Mutational analysis of a nanobody designed against ribosome-binding factor A

The target was ribosome-binding factor A from Atribacterota.

Target sequence: MKSYRSQRLAELIKREIATMVLSDAADPRIKRMTITHVNITPDLKIARIFVTFPGNKNEVEESFQALLKASRFIRSHISQNIRIRYMPEIEFIYDTSLEKAYQVIDLINQIGRKNGS

Starting nanobody, numbered sequentially along the chain: ELQLVESGGGLVQAGGSLTVSCAASGRTPDIDAMGWSRQAPGKERELVAGITRSGIALYADSVKGRFTISRDNAKNTLYLQMNSLKPEDTAMYYCAASPDYRFSTTKGFTFDYWGQGTQVTVSG

Modelled complex:
Amino acid sequence: MKSYRSQRLAELIKREIATMVLSDAADPRIKRMTITHVNITPDLKIARIFVTFPGNKNEVEESFQALLKASRFIRSHISQNIRIRYMPEIEFIYDTSLEKAYQVIDLINQIGRKNGS
Amino acid sequence: ELQLVESGGGLVQAGGSLTVSCAASGRTPDIDAMGWSRQAPGKERELVAGITRSGIALYADSVKGRFTISRDNAKNTLYLQMNSLKPEDTAMYYCAASPDYRFSTTKGFTFDYWGQGTQVTVSG
């Protein structure tokens, strides 16, 4: 129960950004953004938004650069649409969990090929 | 603890090129993000470029097209190739690293570890 406020805020921020990204006015480069999760510090001062983008390396770079340029707009949108007394610092984090999982899977497959028939 | 040591700074003529490098050593957590920031006298530190372990790179608008960030994960070394240098590129260049590739909407890129810096001076 002690993290209810942070969990509730994380859900609101995630929903609000997802709605904005799906709007017709959203930059096409960020429309493919996936928010994998949102983590809010217990003191509610920092909201960490984990994101990933599909595509090849160049497409991911363009999408992330577009997110950087839109970040002030995103913060403003959140502050206008979520009723909170103090707006947390918004941090975007590029989520590498899937990349790391593929690296482990590749290693396992290489080991299995050596040991298999 | 992670230590970051920059090298390769120096004096270069406007229009010239220079490569700075950063060696990471010590007990290292899983560092995903590395980058370069710079600070000119009397100015705030600003991001120059950042790069992930897989090679996803971002650049400040002021250097895009002129600077190239790269890293050698096997050597734990970060590079910044600077071409078409201008006097306004004169600054102390700092290597930085963190477990996550992240930026704040108000503070820009945030890193956990910082080097001592290497001076780049562009004359002319």

All structures and outcomes were computed, and binding was never measured.

The first variant, R102T/T106S, altered CDR3, where Arg102 lay against target Ile93, and Thr106 touched target Arg75 and hydrogen-bonded to Glu89. The calculation favored it, and it became the current lead. Thr102 contacted target Glu91 as well as Ile93, while Ser106 kept only the hydrogen bonds. Threonine's preference for extended backbones may suit this segment, which paired with a target strand.

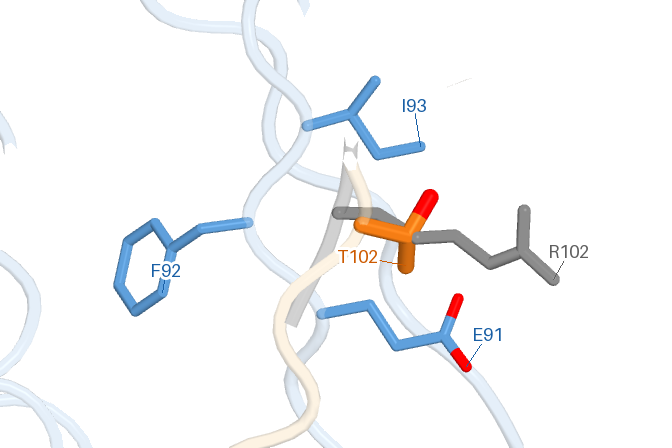
R102T, with the old side chain in gray, the new one in orange and target Glu91, Phe92 and Ile93 in blue. The close-ups each come from a single predicted structure, whose polar contacts are dashed; the text goes by what most predictions agree on, which may be fewer bonds.

I56W/D100L replaced CDR2 Ile56, which contacted target Lys57, Val60 and Tyr94, and CDR3 Asp100, beside target Ile93. It was strongly disfavored. Trp56 lay against target Gln65 and Leu68 instead, and Leu100 made little contact. The indole may have been too large for the original site.

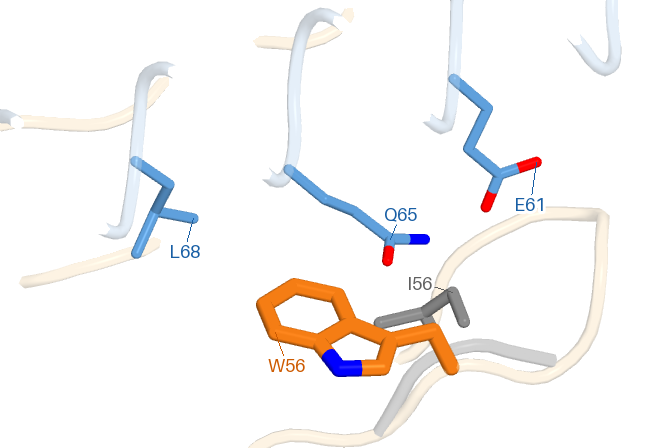
I56W with target Glu61, Gln65 and Leu68, the old binder superimposed on the new pose.

S106M removed the hydroxyl that bonded to target Glu89. It was expected to hurt severely, and the nanobody could no longer be placed reliably. Methionine is longer and cannot donate that hydrogen bond, and either feature could be responsible.

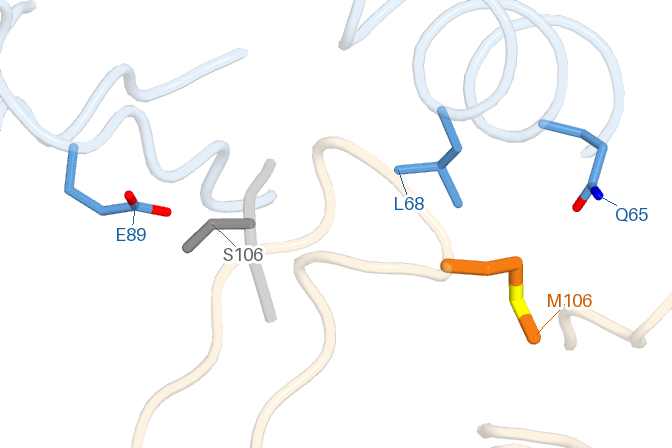
S106M overlaid on the earlier pose, with target Gln65, Leu68 and Glu89.

S54R/L58V changed CDR2, where Ser54 hydrogen-bonded to target Glu99 and Leu58 rested on target Phe64 and Gln65. The calculation disfavored the pair. Arg54 lost the bond and only grazed target Tyr94, while Val58 met target Phe64 and Leu68. The missing bond plausibly contributed.

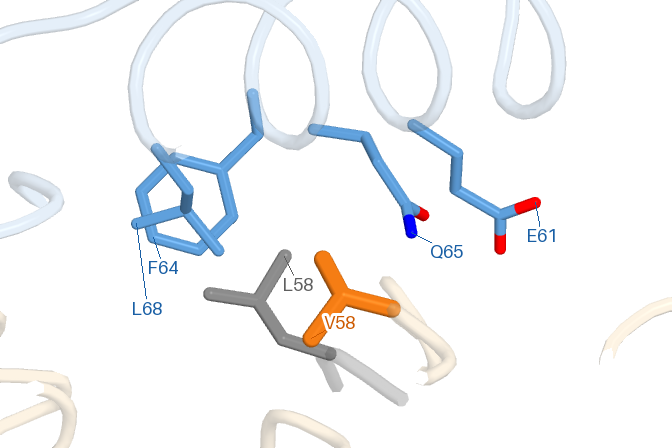
L58V with target Glu61, Phe64, Gln65 and Leu68.

S54D/G55M/F103P altered the same serine, its neighbor Gly55, near target Lys57 and Glu61, and CDR3 Phe103, which touched target Leu68 and Ser71 and paired with the Phe92 backbone. This variant was heavily disfavored and gave no dependable complex. Proline lacks the amide hydrogen used in strand pairing, and aspartate could repel target Glu99.

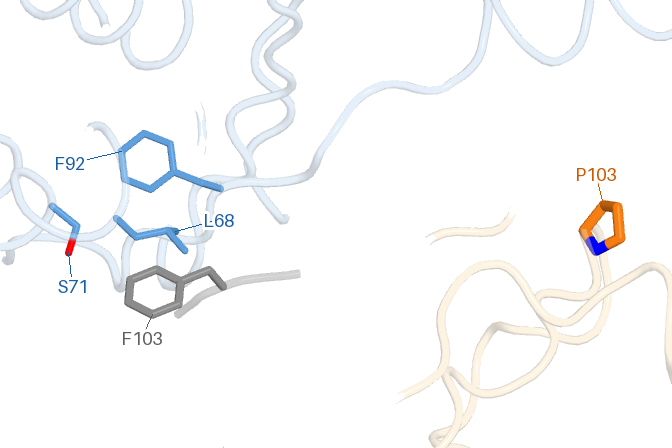
F103P overlaid on the earlier pose, with target Leu68, Ser71 and Phe92.

I56V/Y59R/T102L shortened Ile56 and replaced CDR2 Tyr59, which skimmed target Gln65, and Thr102, on target Glu91 and Ile93. The combination was expected to hurt. Val56 lost target Lys57, while Leu102 kept the threonine's partners. Arg59 formed a salt bridge with target Glu61, but that glutamate's bond to the binder's Ala57 backbone disappeared, perhaps offsetting the gain.

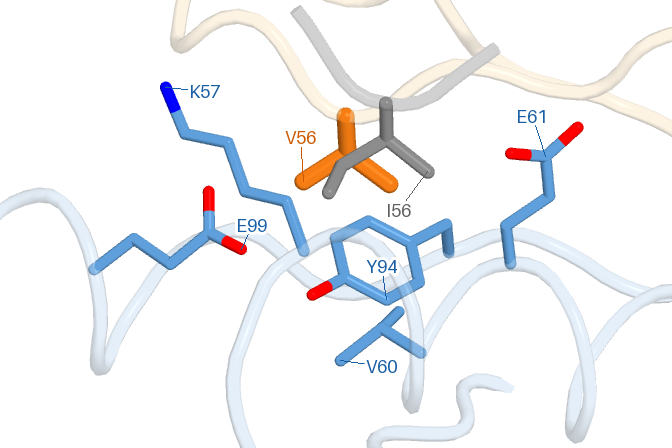
I56V with target Lys57, Val60, Glu61 and Tyr94.

I56L/F103I exchanged the hydrophobic residues facing target Val60 and Leu68, respectively. The calculation disfavored it by a wide margin. Leu56 traded target Lys57 for Glu61, and Ile103 touched target Phe64 and Leu68 while keeping its backbone pairing. Binder Ala57 and Asp100 lost their contacts, although these shifts did not clearly explain so large a penalty.

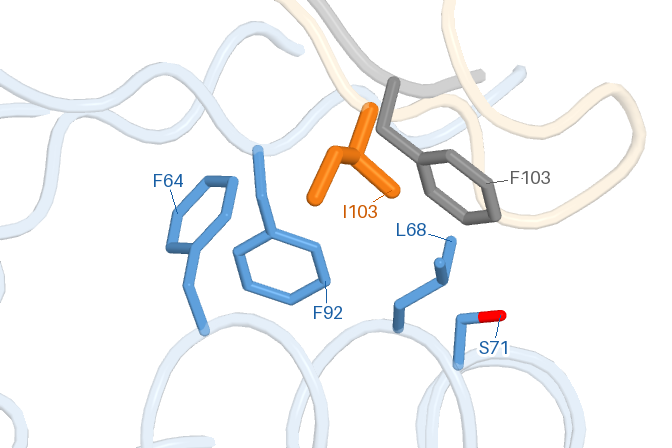
F103I with target Phe64, Leu68, Ser71 and Phe92.

F109S removed a CDR3 ring that leaned on target Leu68. It was strongly disfavored, leaving the binding mode uncertain. So large an effect from a modest contact suggested that a hydrophobic residue here also supports the loop itself.

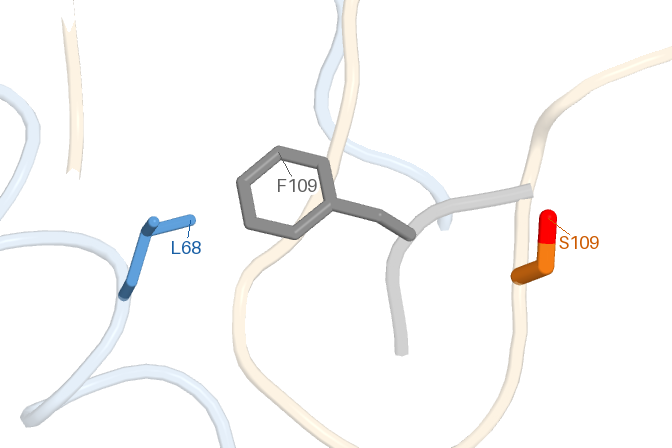
F109S overlaid on the earlier pose, with target Leu68.

Y101F removed the hydroxyl from a CDR3 tyrosine that lay against target Phe64 and Tyr94 and paired with the Tyr94 backbone. It was expected to help and was carried into the current lead. Phe101 kept the Phe64 contact and the pairing, while binder Thr52 reached target Tyr94, and the Tyr59 and Thr105 backbones bonded to target Gln65 and Glu89, respectively. This largely nonpolar site may prefer a ring with no hydroxyl to bury.

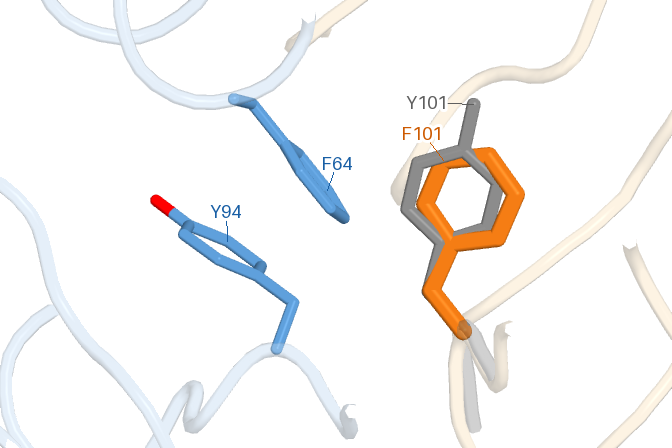
Y101F with target Phe64 and Tyr94.

S106T restored threonine where serine had bonded to target Glu89. The result was essentially neutral, and the current lead was retained. Thr106 touched target Arg75 but lost the hydrogen bonds, possibly an even trade.

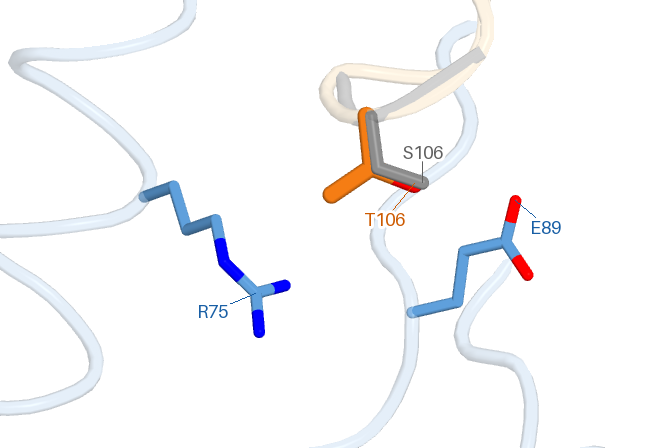
S106T with target Arg75 and Glu89.

F101Y/T102R/F109L changed the CDR3 residues resting on target Phe64, on Glu91 and Ile93, and on Leu68, respectively. It was disfavored by the calculation. Tyr101 regained packing against target Tyr94, but Arg102 lost target Glu91 and Leu109 had no consistent partner. Reversing earlier favored changes could account for the result without implicating leucine.

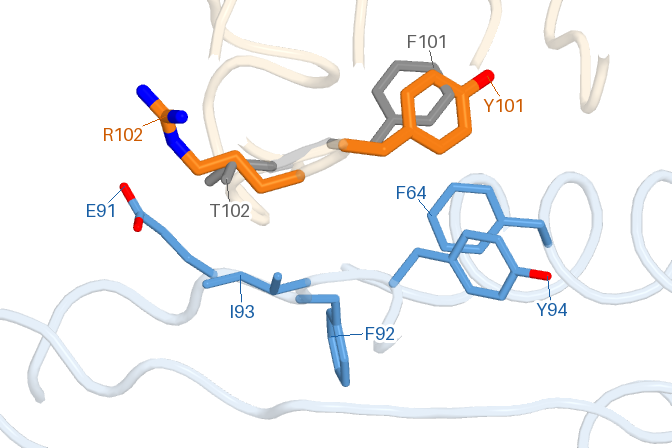
F101Y and T102R with target Phe64, Glu91, Ile93 and Tyr94.

S54T/L58Y/F101Q altered Ser54, bonded to target Glu99, along with Leu58 and Phe101, both on target Phe64. It was expected to hurt greatly, and no reliable arrangement emerged. A polar glutamine and a bulkier tyrosine may have disrupted the hydrophobic cluster around Phe64.

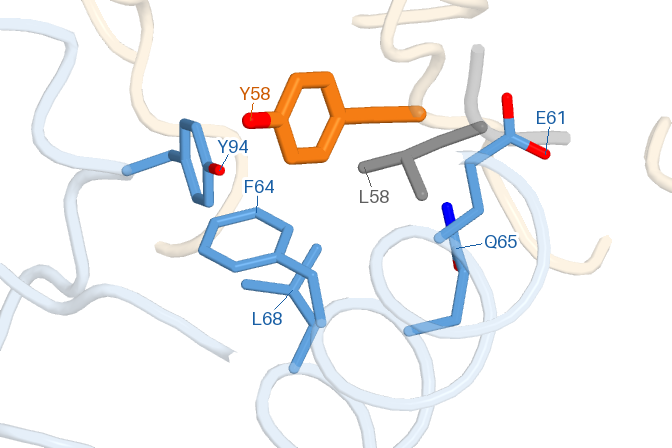
L58Y with target Glu61, Phe64, Gln65 and Leu68.

T102R alone replaced the threonine lying across target Glu91 and Ile93. The calculation disfavored it. Arg102 retained only Ile93, and binder Thr105 lost its hydrogen bonds to target Glu89. This isolated a preference for threonine over arginine, perhaps because a compact, beta-branched residue steadies the paired strand.

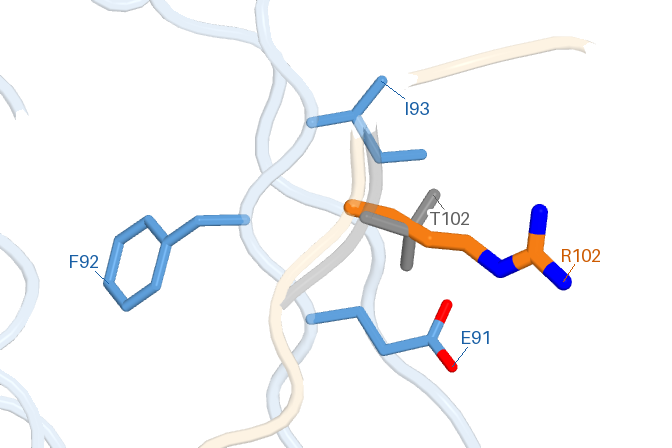
T102R with target Glu91, Phe92 and Ile93.

T52P/T102R/F103I combined that mutation with changes to CDR2 Thr52, on target Tyr94, and Phe103, on target Leu68 and Ser71. This was also expected to hurt. Pro52 kept its contact and Ile103 met target Leu67 and Leu68, but Ser54 lost target Glu99 and Phe101 lost target Phe64. Arg102, again missing target Glu91, probably carried part of the cost.

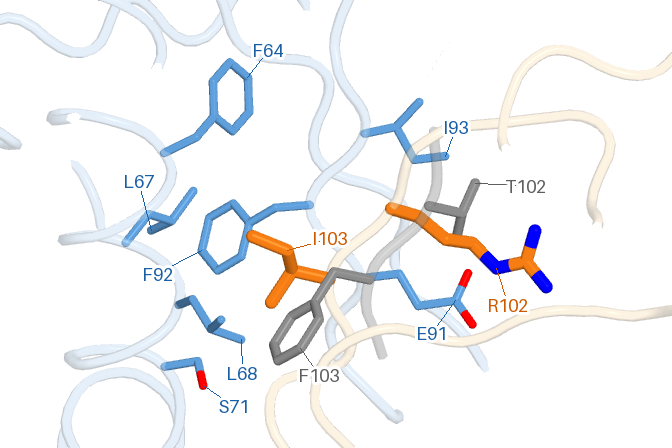
F103I and T102R with target Leu67, Leu68, Glu91 and Ile93.

D32Y/L58F/F101D replaced CDR1 Asp32, which only brushed target Thr96, and Leu58 and Phe101, on target Phe64. It was sharply disfavored, with no well-defined complex. Placing a charge against that aromatic surface was a likely cause, although the mutations were not separated.

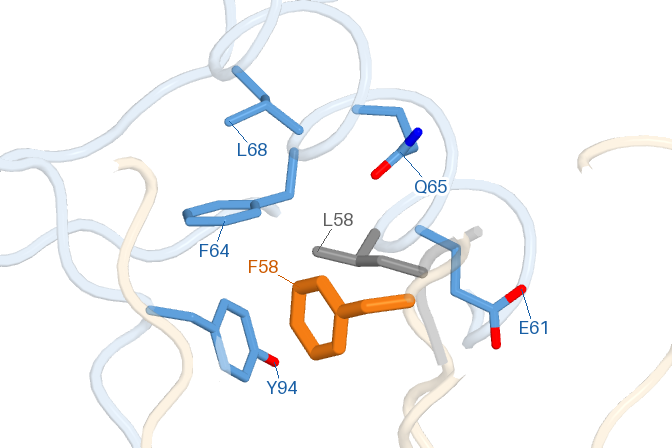
L58F with target Glu61, Phe64, Gln65 and Leu68.

T105K replaced a CDR3 threonine that nestled among target Ser71, Ile90 and Phe92 and hydrogen-bonded to Glu89 and Ile90. The calculation strongly disfavored it and could not settle on a pose. Lysine probably could neither fit this space nor reproduce the hydroxyl's bonding.

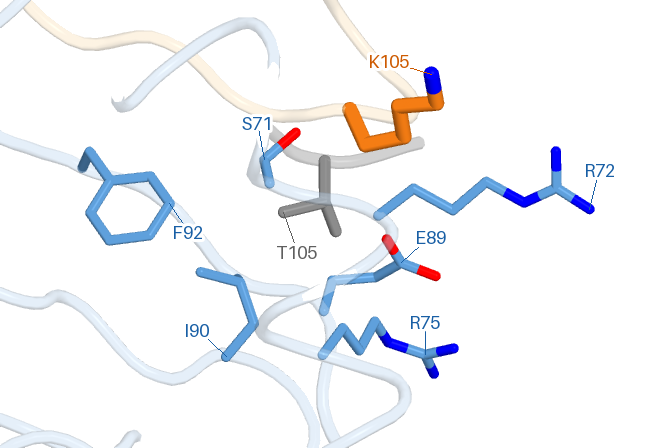
T105K overlaid on the earlier pose, with target Ser71, Arg75, Glu89, Ile90 and Phe92.

F103I/S106T/F109L changed Phe103 and Phe109, both touching target Leu68, and Ser106, bonded to target Glu89. It was favored and became the current lead. Ile103 contacted target Leu67 and Leu68 with its backbone pairing intact, Thr106 reached target Arg75 while keeping the Glu89 bonds, and Leu109 only grazed Leu68. Smaller hydrophobic residues may have let the loop seat better. Each mutation had appeared in a neutral or disfavored variant, so the gain could be assigned only to the combination.

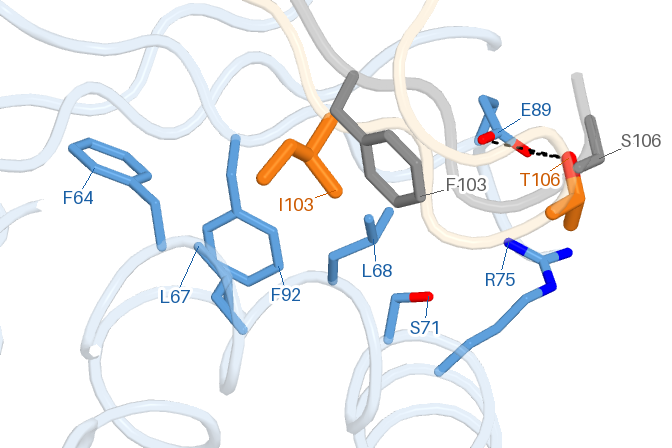
F103I and S106T with target Leu67, Leu68, Arg75, Glu89 and Phe92.

That variant was the best overall and was strongly favored over the starting nanobody. It differed from the start by Y101F/R102T/F103I/F109L, position 106 having returned to threonine.

Final sequence: ELQLVESGGGLVQAGGSLTVSCAASGRTPDIDAMGWSRQAPGKERELVAGITRSGIALYADSVKGRFTISRDNAKNTLYLQMNSLKPEDTAMYYCAASPDFTISTTKGLTFDYWGQGTQVTVSG

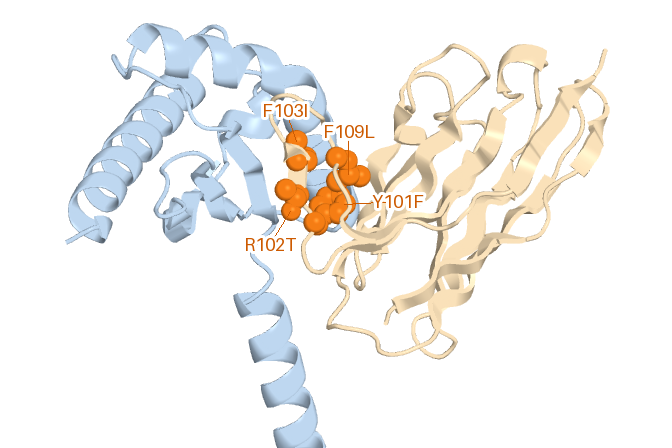
The final complex, with the target in pale blue, the binder in pale orange and side chains that differ from the start as orange spheres.

Taken together, the predictions favored a CDR3 that pairs through the backbones of residues 101, 103 and 105 with the target strand from Glu89 to Tyr94, while covering the adjacent helix with hydrophobic side chains. In the binder, they preferred phenylalanine at 101 and threonine at 102 and 105, and accepted serine or threonine at 106, facing target Glu89. Positions 103 and 109 appeared to need hydrophobic residues, with isoleucine and leucine doing best alongside Thr106. In CDR2, they favored keeping Ser54 for target Glu99, Ile56 for target Val60 and Tyr94, and Leu58 for target Phe64, although these were changed only in combinations.

The clearest changes to avoid, by prediction, were lysine at 105, methionine at 106, serine at 109 and, less severely, arginine at 102. Combined variants also argued against proline at 103, glutamine or aspartate at 101, and aromatic residues at 56 or 58.